# Mutations in a minibinder against an SCP2 domain-containing protein

The target is an SCP2 domain-containing protein from Actinomycetes.

Target sequence (possibly a single domain): MAMKFLSDEWCAAAMKAINDNPAVYRGFRDPKTFDHKMYFGLLDKPEVISYFTFEGGKVTEWTEEKIHGDGPFDFGLRATVDAFRQAAEGRVEGGKLLMGGLLKVTDGQISLAIQNAGAFNNFLLSFGQVDTDWDV

Starting binder sequence: MSELRKNVEKLIKTNDPSEAFRLAVAIVDSPDPKDYDYSKSQLAERLTSPQSDAQKEALRVALKHLQ

Predicted starting complex, target first:
């Protein structure tokens, strides 16, 4: 059964897909020192959000729970479901969506994604490996 | 002409968000210090009158990297 996008069940599957995708790890400028508190959420439904942790270039925790409190967040991204889906399905590169404003950096700096472009693009593409219910 | 300068000269002319992303990536990944002063001045000049939001963001990132 498909998992609701950004739900706890989905986050567990996505974390595995991302950590198992060597293109993500190799896409970081310096994965061994990539340690960050982050979130991804919807722009049009702000309550749909999940929080994750990178430690040494791997996602070690990802959940709907506010595991980072009110922040600070090193990077937070919000978009419509359609924008995330386009990236996940490889229809439009994540970088194009980012620079086009369809993926919005709502915490942190756009430079984190540009400096780690391979990781950013492949992080989003890894969503395509998850059996996702996009009707959230 | 250095790869840095080539990418900067393309970046200051682009209205395409995909191209802006790729050029910003190429500039921040460049190890070549050649044309650094020229590149910084061109990025700064265009940033005073950017042609699109995508170009503006890419210019800002590229300039910060060179500083």
């Amino acid at each position: 059964m498909a998992m609701k996008f950004l739900s706890d069940e989905w986050c567990a599957a996505a974390m595995k897909a991302i950590n198992d995708n060597p293109a993500v790890y190799r896409g970081f400028r310096d994965p061994k020192t990539f340690d960050h508190k982050m979130y991804f959420g919807l722009l049009d439904k702000p309550e749909v959000i999940s929080y994750f942790t990178f430690e040494g270039g791997k996602v070690t925790e990802w959940t709907e729970e506010k595991i980072h409190g009110d922040g600070p967040f090193d990077f937070g991204l919000r978009a419509t479901v359609d924008a995330f889906r386009q990236a996940a399905e490889g229809r439009v590169e994540g970088g194009k969506l980012l620079m086009g404003g369809l993926l919005k950096v709502t915490d942190g700096q756009i430079s984190l994604a540009i400096q780690n472009a391979g990781a950013f693009n492949n992080f989003l593409l890894s969503f395509g490996q998850v059996d996702t219910d996009w009707d959230v | 002409m250095s790869e840095l300068r080539k990418n900067v000269e393309k970046l200051i002319k682009t209205n395409d968000p995909s191209e802006a992303f790729r050029l910003a990536v190429a500039i921040v990944d460049s190890p070549d210090p050649k044309d650094y002063d020229y590149s910084k001045s061109q990025l700064a000049e265009r940033l005073t009158s950017p042609q699109s939001d995508a170009q503006k963001e890419a210019l800002r990132v590229a300039l910060k990297h060179l500083q």

All structures and binding outcomes here are computed predictions, and none comes from an assay.

## Trial 1: A24Y and A58W

Should A24Y and A58W be adopted, the target is predicted to be held far more weakly. In the starting binder, Ala24 on helix 2 rests against target Ile114, and Ala58 on helix 4 grazes target Met99. The variant cannot be placed reliably, perhaps because two large rings do not fit where methyl groups sat. The starting design remains the reference, the best design so far.

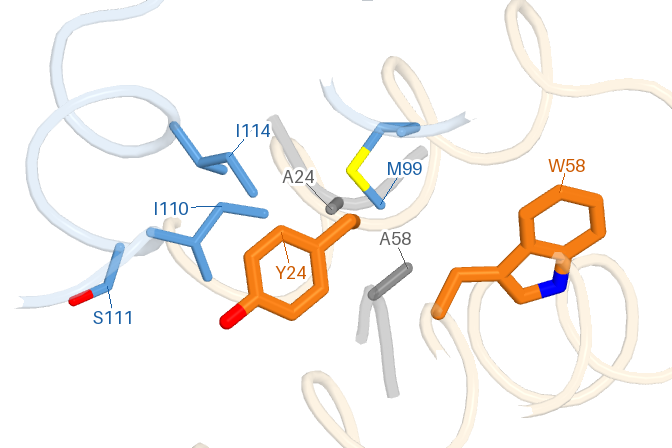
A24Y and A58W near target Met99, Ile110, Ser111 and Ile114, with old side chains in gray, new ones in orange and target residues in blue. These views use one predicted model apiece and draw its polar contacts as dashes; the description keeps to bonds found in a majority of the models.

## Trial 2: S18G

The modelled interaction between the target and the S18G variant benefits greatly. Binder Ser18 on helix 2 lies against target Lys96, whereas glycine only brushes that lysine and target Glu93. Elsewhere, binder Asp16 gains a salt bridge to target Lys96, and binder Val25 reaches target Ile114. Removing the serine side chain may let the helix settle more favorably against the target. S18G is carried forward in the new reference.

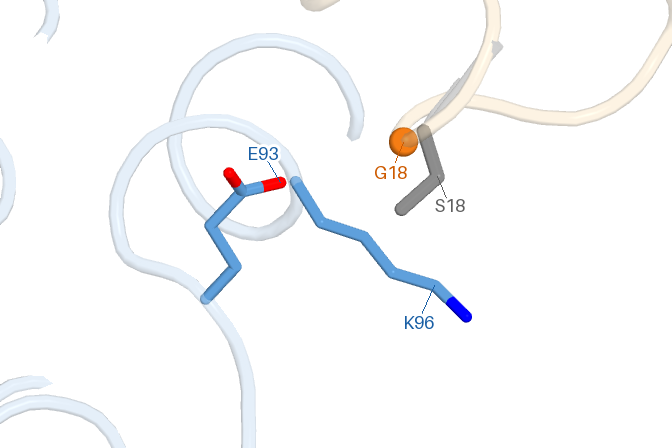
S18G beside target Glu93 and Lys96.

## Trial 3: D16T and A24L

Swapped into the reference, D16T and A24L severely impair predicted binding. Neutral threonine in the binder's loop cannot replace the salt bridge to target Lys96 and finds no lasting contact. Binder Leu24 touches target Met99 as well as Ile114, but its neighbors rearrange. Despite some new contacts, binder Val25 and Val61 lose target Ile114, and binder Ala54 loses target Met99. The missing charge, crowding by leucine or both could be responsible.

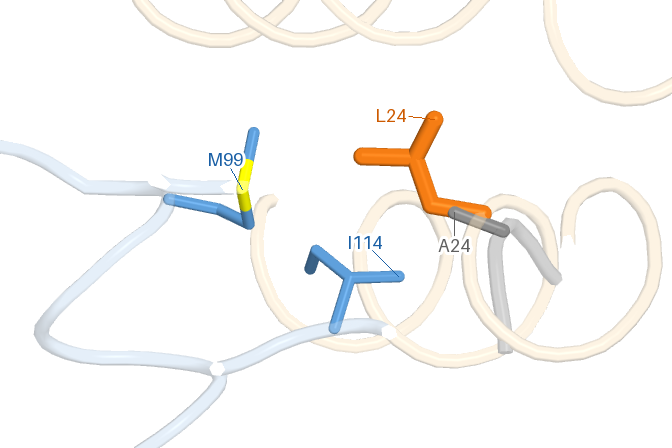
A24L with target Met99 and Ile114.

## Trial 4: F21H and V28A

Bottom line on F21H and V28A: much poorer predicted binding. On binder helix 2, Phe21 sits among target Gly95, Met99, Ile114 and Ala117, while Val28 also meets target Ile114. The variant has no dependable binding geometry. A polar ring and a shortened side chain both offer less nonpolar surface to this hydrophobic patch, which may explain the loss.

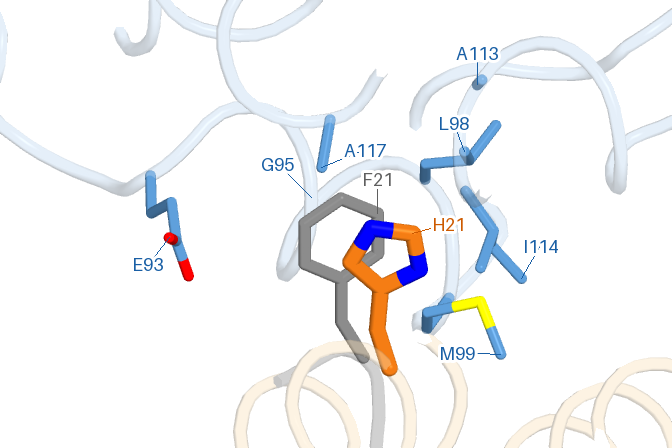
F21H, with the variant overlaid on the reference pose, among target residues including Gly95, Met99, Ile114 and Ala117.

## Trial 5: F21Y and A24L

With F21Y and A24L adopted, the target is expected to be held far more weakly. Binder Tyr21 keeps the phenylalanine's partners, adds target Glu93 and hydrogen bonds to the backbone of target Ala113. Binder Leu24 again spans target Met99 and Ile114. However, binder Asp16 loses its salt bridge and binder Val25 leaves target Ile114. The added bulk may disturb the surrounding fit, even though each mutated residue touches more of the target.

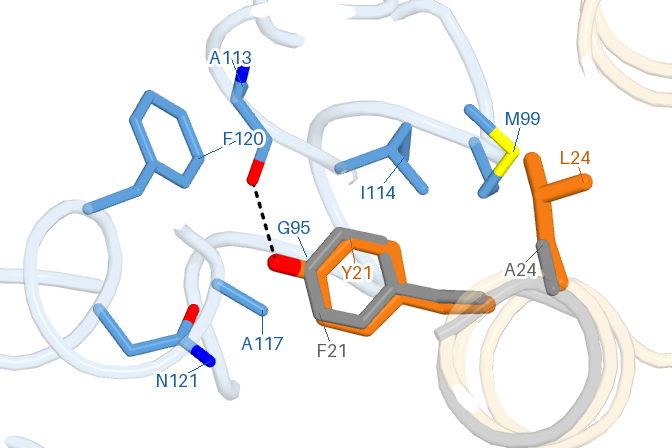
F21Y and A24L near target Gly95, Met99, Ala113, Ile114 and Ala117.

## Trial 6: A24V and E57R

The computed interaction between the target and the variant carrying A24V and E57R benefits. Binder Val24 keeps alanine's contact with target Ile114. On binder helix 4, Glu57 only skims target Met99 and Ile110, whereas Arg57 lies along that methionine and hydrogen bonds to its backbone. Binder Ala58 also closes onto target Met99, although the binder loses the Asp16 salt bridge and the contact from Val25 to target Ile114.

Valine may fill space without leucine's reach, and arginine can donate a hydrogen bond where glutamate cannot, but their contributions are not separable. Both mutations join S18G in the reference.

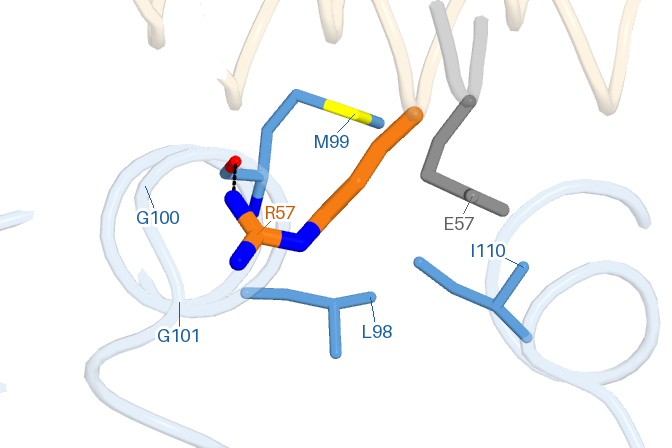
E57R beside target Leu98, Met99, Gly100, Gly101 and Ile110.

## Trial 7: F21H and A54I

Introduced into the reference, F21H and A54I impair predicted binding. Binder His21 retains target Gly95 and Met99 but gives up Ile114 and Ala117, so the ring no longer spans the patch. On binder helix 4, Ala54 fits against target Met99, while the larger isoleucine makes only glancing contact there and with target Gly100. Poorer nonpolar packing plausibly outweighs gains elsewhere, including a backbone hydrogen bond from binder Val28 to target Arg29.

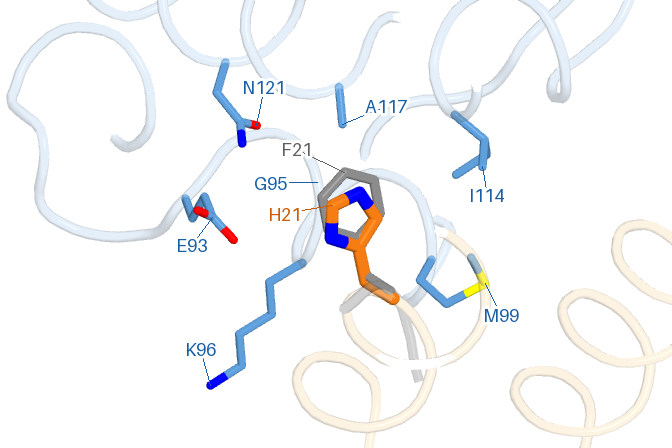
F21H with target residues including Gly95, Met99, Ile114 and Ala117.

## Trial 8: F21Y and A54D

The predicted bottom line on F21Y and A54D is much poorer binding. Binder Tyr21 keeps the ring's contacts and adds target Glu93. Binder Asp54 hardly reaches target Met99, against which alanine sat, and binder Ala58 loses the same partner. Bringing a hydroxyl and a charge near nonpolar surface may strip them of water without sufficient compensation.

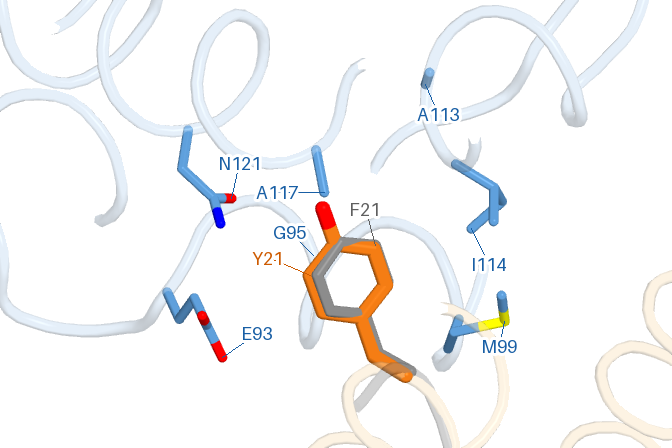
F21Y among target Glu93, Gly95, Met99, Ile114 and Ala117.

## Trial 9: V25I and A58G

Should V25I and A58G be adopted, the modelled hold on the target will be far weaker. On binder helix 2, Ile25 meets target Ala117 just as valine does. Binder Gly58 lacks the methyl group that rested on target Met99. Binder Val28 and Ala54 also lose target Ile114 and Met99, respectively. Glycine may destabilize helix 4, or the larger isoleucine may shift helix 2.

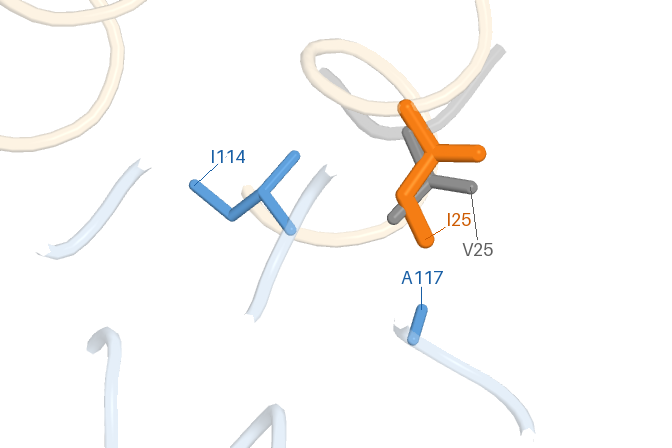
V25I next to target Ile114 and Ala117.

## Trial 10: S30Y and R57K

The predicted interaction between the target and the variant with S30Y and R57K is essentially unaffected. Binder position 30 lies in a loop and has no consistent target contact as either serine or tyrosine. Binder Lys57 loses arginine's hydrogen bond and close fit to target Met99, and binder Ala58 also slips off that residue. These contacts may therefore contribute little here. The reference is unchanged.

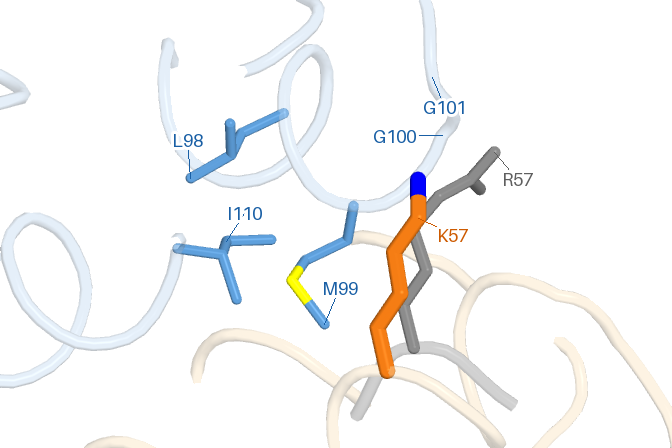
R57K near target Leu98, Met99, Gly101 and Ile110.

## Trial 11: F21H and V24I

Swapped into the reference, F21H and V24I sharply impair computed binding. Binder His21 again fails to reach target Ile114 and Ala117. Binder Ile24 keeps valine's contact with target Ile114 and gains no partner, while binder Ala54 and Ala58 both leave target Met99. Histidine's incomplete coverage is a likely contributor, though the extra bulk at position 24 may also matter.

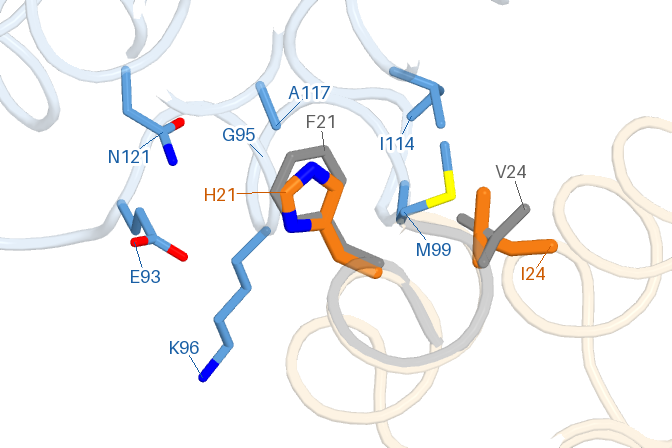
F21H and V24I with target Gly95, Met99, Ile114 and Ala117.

## Trial 12: P17F and F21L

Bottom line on P17F and F21L: far poorer modelled binding. Binder Pro17, early in helix 2, normally nestles against target Met99 and Gly100, next to the patch covered by binder Phe21. The variant's position is too uncertain to assign contacts. Phenylalanine may be too large for proline's place, and leucine lacks the broad, flat face of the ring it replaces.

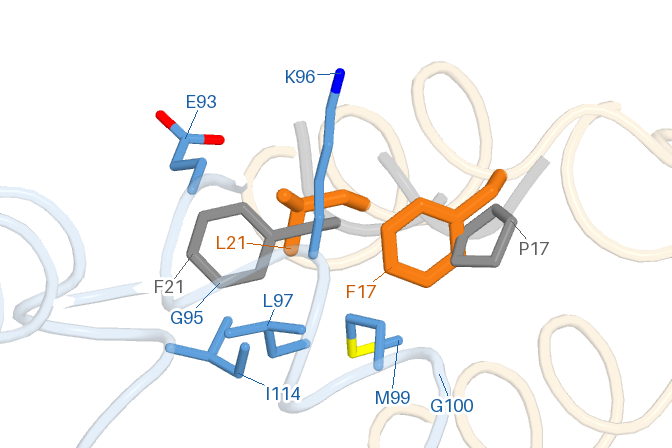
P17F and F21L near target Gly95, Lys96, Met99, Gly100 and Ile114.

## Trial 13: R57L and V61I

If R57L and V61I are adopted, the target is expected to be held about equally tightly. Binder Leu57 gives up arginine's hydrogen bond but makes nonpolar contact with target Met99 and Ile110. One turn along helix 4, binder Ile61 keeps target Ile114 and adds the same two partners. Broader hydrophobic contact may offset the lost bond, or neither may matter much. The reference stays as it is.

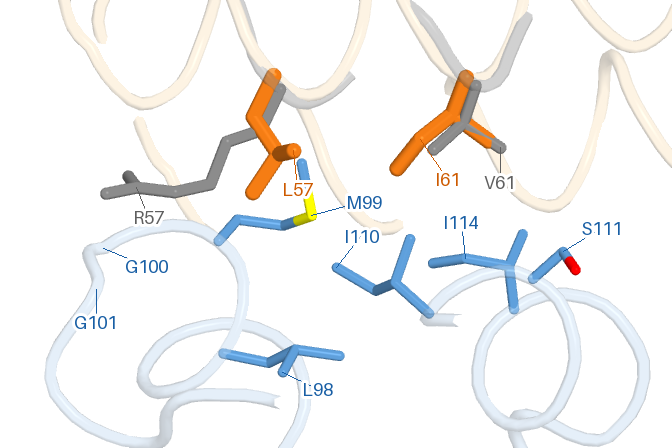
R57L and V61I beside target Met99, Ile110, Ser111 and Ile114.

## Trial 14: P17F and V24M

The computed interaction between the target and the variant with P17F and V24M suffers badly. Two compact binder residues are replaced: Pro17 against target Met99 and Gly100, and Val24 against target Ile114. No trustworthy arrangement of the complex emerges, so crowding by the longer side chains is only a plausible explanation.

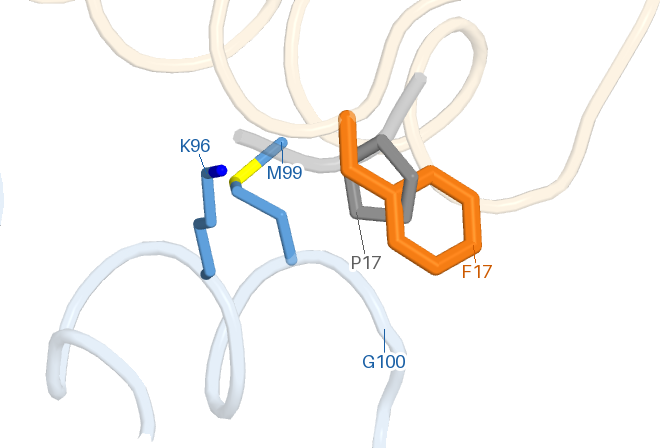
P17F with target Lys96, Met99 and Gly100.

## Trial 15: A20Q and Q55Y

Placed in the reference, A20Q and Q55Y boost predicted binding. Binder Ala20 on helix 2 scarcely reaches target Met99, and binder Gln55 on helix 4 has no stable target contact. Both replacements lie against that methionine. Binder Arg57 leaves it and hydrogen bonds instead to the backbone of target Val105, in a strand. Binder Val25 regains target Ile114, and binder Val28 makes a backbone hydrogen bond to target Arg29.

Glutamine's methylene groups and tyrosine's ring may enclose the methionine more fully from both helices, though neither mutation can be credited alone. Both enter the reference.

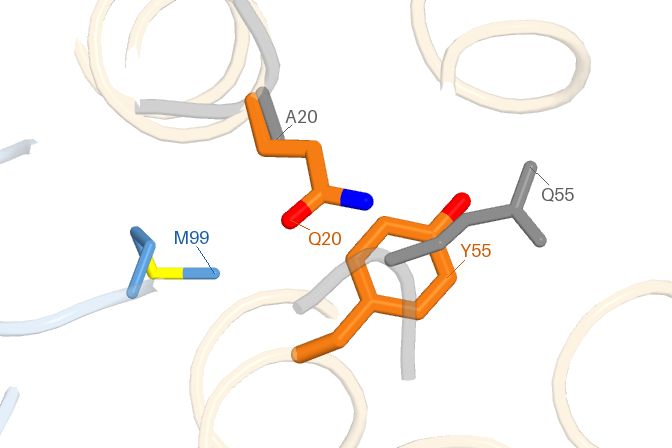
A20Q and Q55Y with target Met99.

## Trial 16: D16L and F21W

For D16L and F21W, the bottom line is much poorer predicted binding. In the current reference, binder Asp16 again forms a salt bridge with target Lys96, which leucine cannot do. Tryptophan may overfill the site of binder Phe21 among target Gly95, Met99, Ile114 and Ala117. The variant has no reliable placement to help distinguish these possibilities.

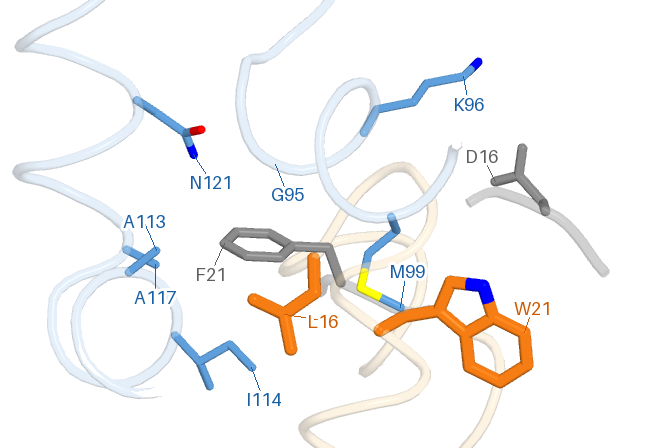
D16L and F21W, with the variant overlaid on the reference pose, near target Gly95, Lys96, Met99, Ile114 and Ala117.

## Trial 17: Q20A and V24Q

Should Q20A and V24Q be adopted, the predicted grip on the target will be far weaker. Returning binder position 20 to alanine removes the longer side chain that reaches target Met99, while binder Gln24 puts a polar amide where valine meets target Ile114. The resulting complex is uncertain, but both changes could plausibly weaken the hydrophobic center of the interface.

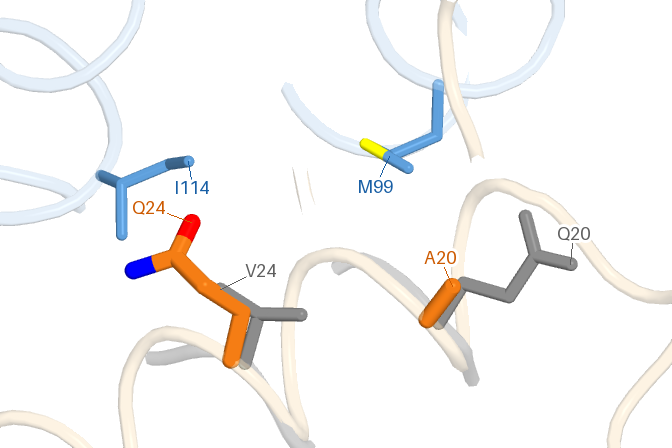
Q20A and V24Q, with the variant overlaid on the reference pose, beside target Met99 and Ile114.

## Trial 18: Y55Q and R57K

The modelled interaction between the target and the variant with Y55Q and R57K suffers greatly. Binder Gln55 loses tyrosine's contact with target Met99. Binder Lys57 hydrogen bonds to the target backbone at Leu98 in place of Val105, and leans on target Met99 and Ile110. Binder Val25, Ala58 and Val61 also lose contacts. Since lysine is tolerated in trial 10, loss of the tyrosine is the likelier cause, although arginine has a different partner in this reference.

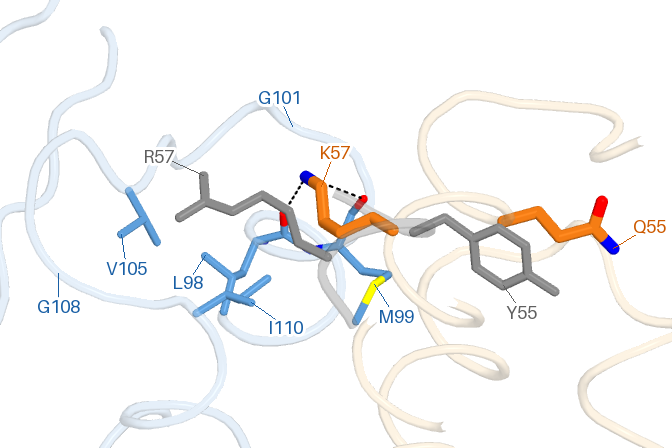
Y55Q and R57K near target Leu98, Met99, Val105 and Ile110.

## Trial 19: R57F

Swapped into the reference, R57F impairs predicted binding. Binder Arg57 hydrogen bonds to the backbone of target Val105, whereas phenylalanine has no side-chain donor and only grazes target Ile110. The rigid ring apparently gives up that bond without supplying useful packing in return. The mutation is not kept.

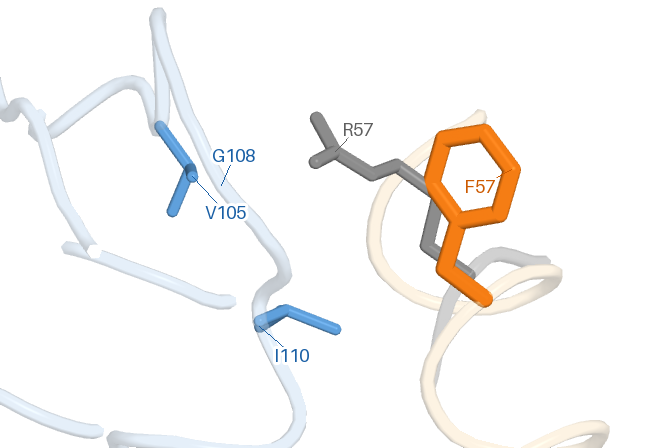
R57F beside target Val105, Gly108 and Ile110.

## The design with S18G, A20Q, A24V, Q55Y and E57R

The best design overall is the reference from trial 15. Its predicted binding is far better than that of the starting design, and its interface is modelled with confidence.

Final binder sequence: MSELRKNVEKLIKTNDPGEQFRLVVAIVDSPDPKDYDYSKSQLAERLTSPQSDAYKRALRVALKHLQ

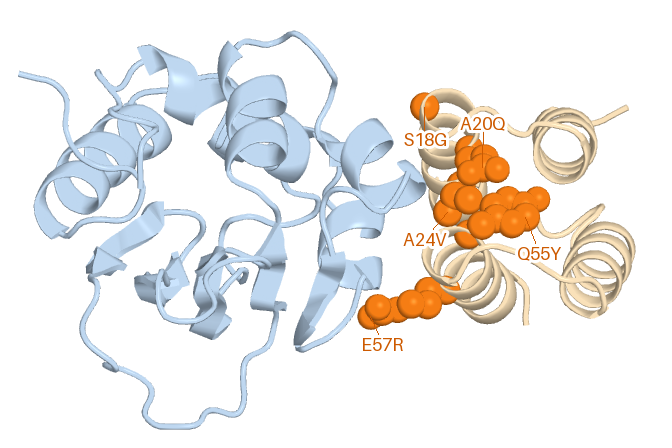
The whole final complex, with the target in pale blue, the binder in pale orange and the side chains that differ from the start as orange spheres.

## What this target wants from a binder

The predictions favor closely fitted, largely nonpolar coverage of target Met99 and Ile114 by binder helices 2 and 4. Binder Phe21 spans both residues. Every variant with histidine, tyrosine, leucine or tryptophan there fares worse, although each carries a second mutation. Around target Met99, the favored binder combines compact Pro17, Ala54 and Ala58 with the longer Gln20 and Tyr55. Around target Ile114, it uses valines at positions 24, 25, 28 and 61, with isoleucine at 61 tolerated alongside R57L.

At the binder's edges, the predictions favor glycine over serine at position 18, the only gain traced to a single mutation. Binder Asp16 and Asp29 supply acidic partners for target Lys96 and Arg29, respectively. Binder Arg57 offers a flexible hydrogen bond donor to the target backbone and outperforms phenylalanine, while lysine and leucine are tolerated there in variants lacking Gln20 and Tyr55.

With the caution that the evidence comes from paired mutations, the predictions argue against side chains larger than valine at binder position 24, a bulky ring at 17, and replacing the alanines at 54 and 58. Extra contacts at one position offer little when the surrounding fit against target Met99 and Ile114 is lost.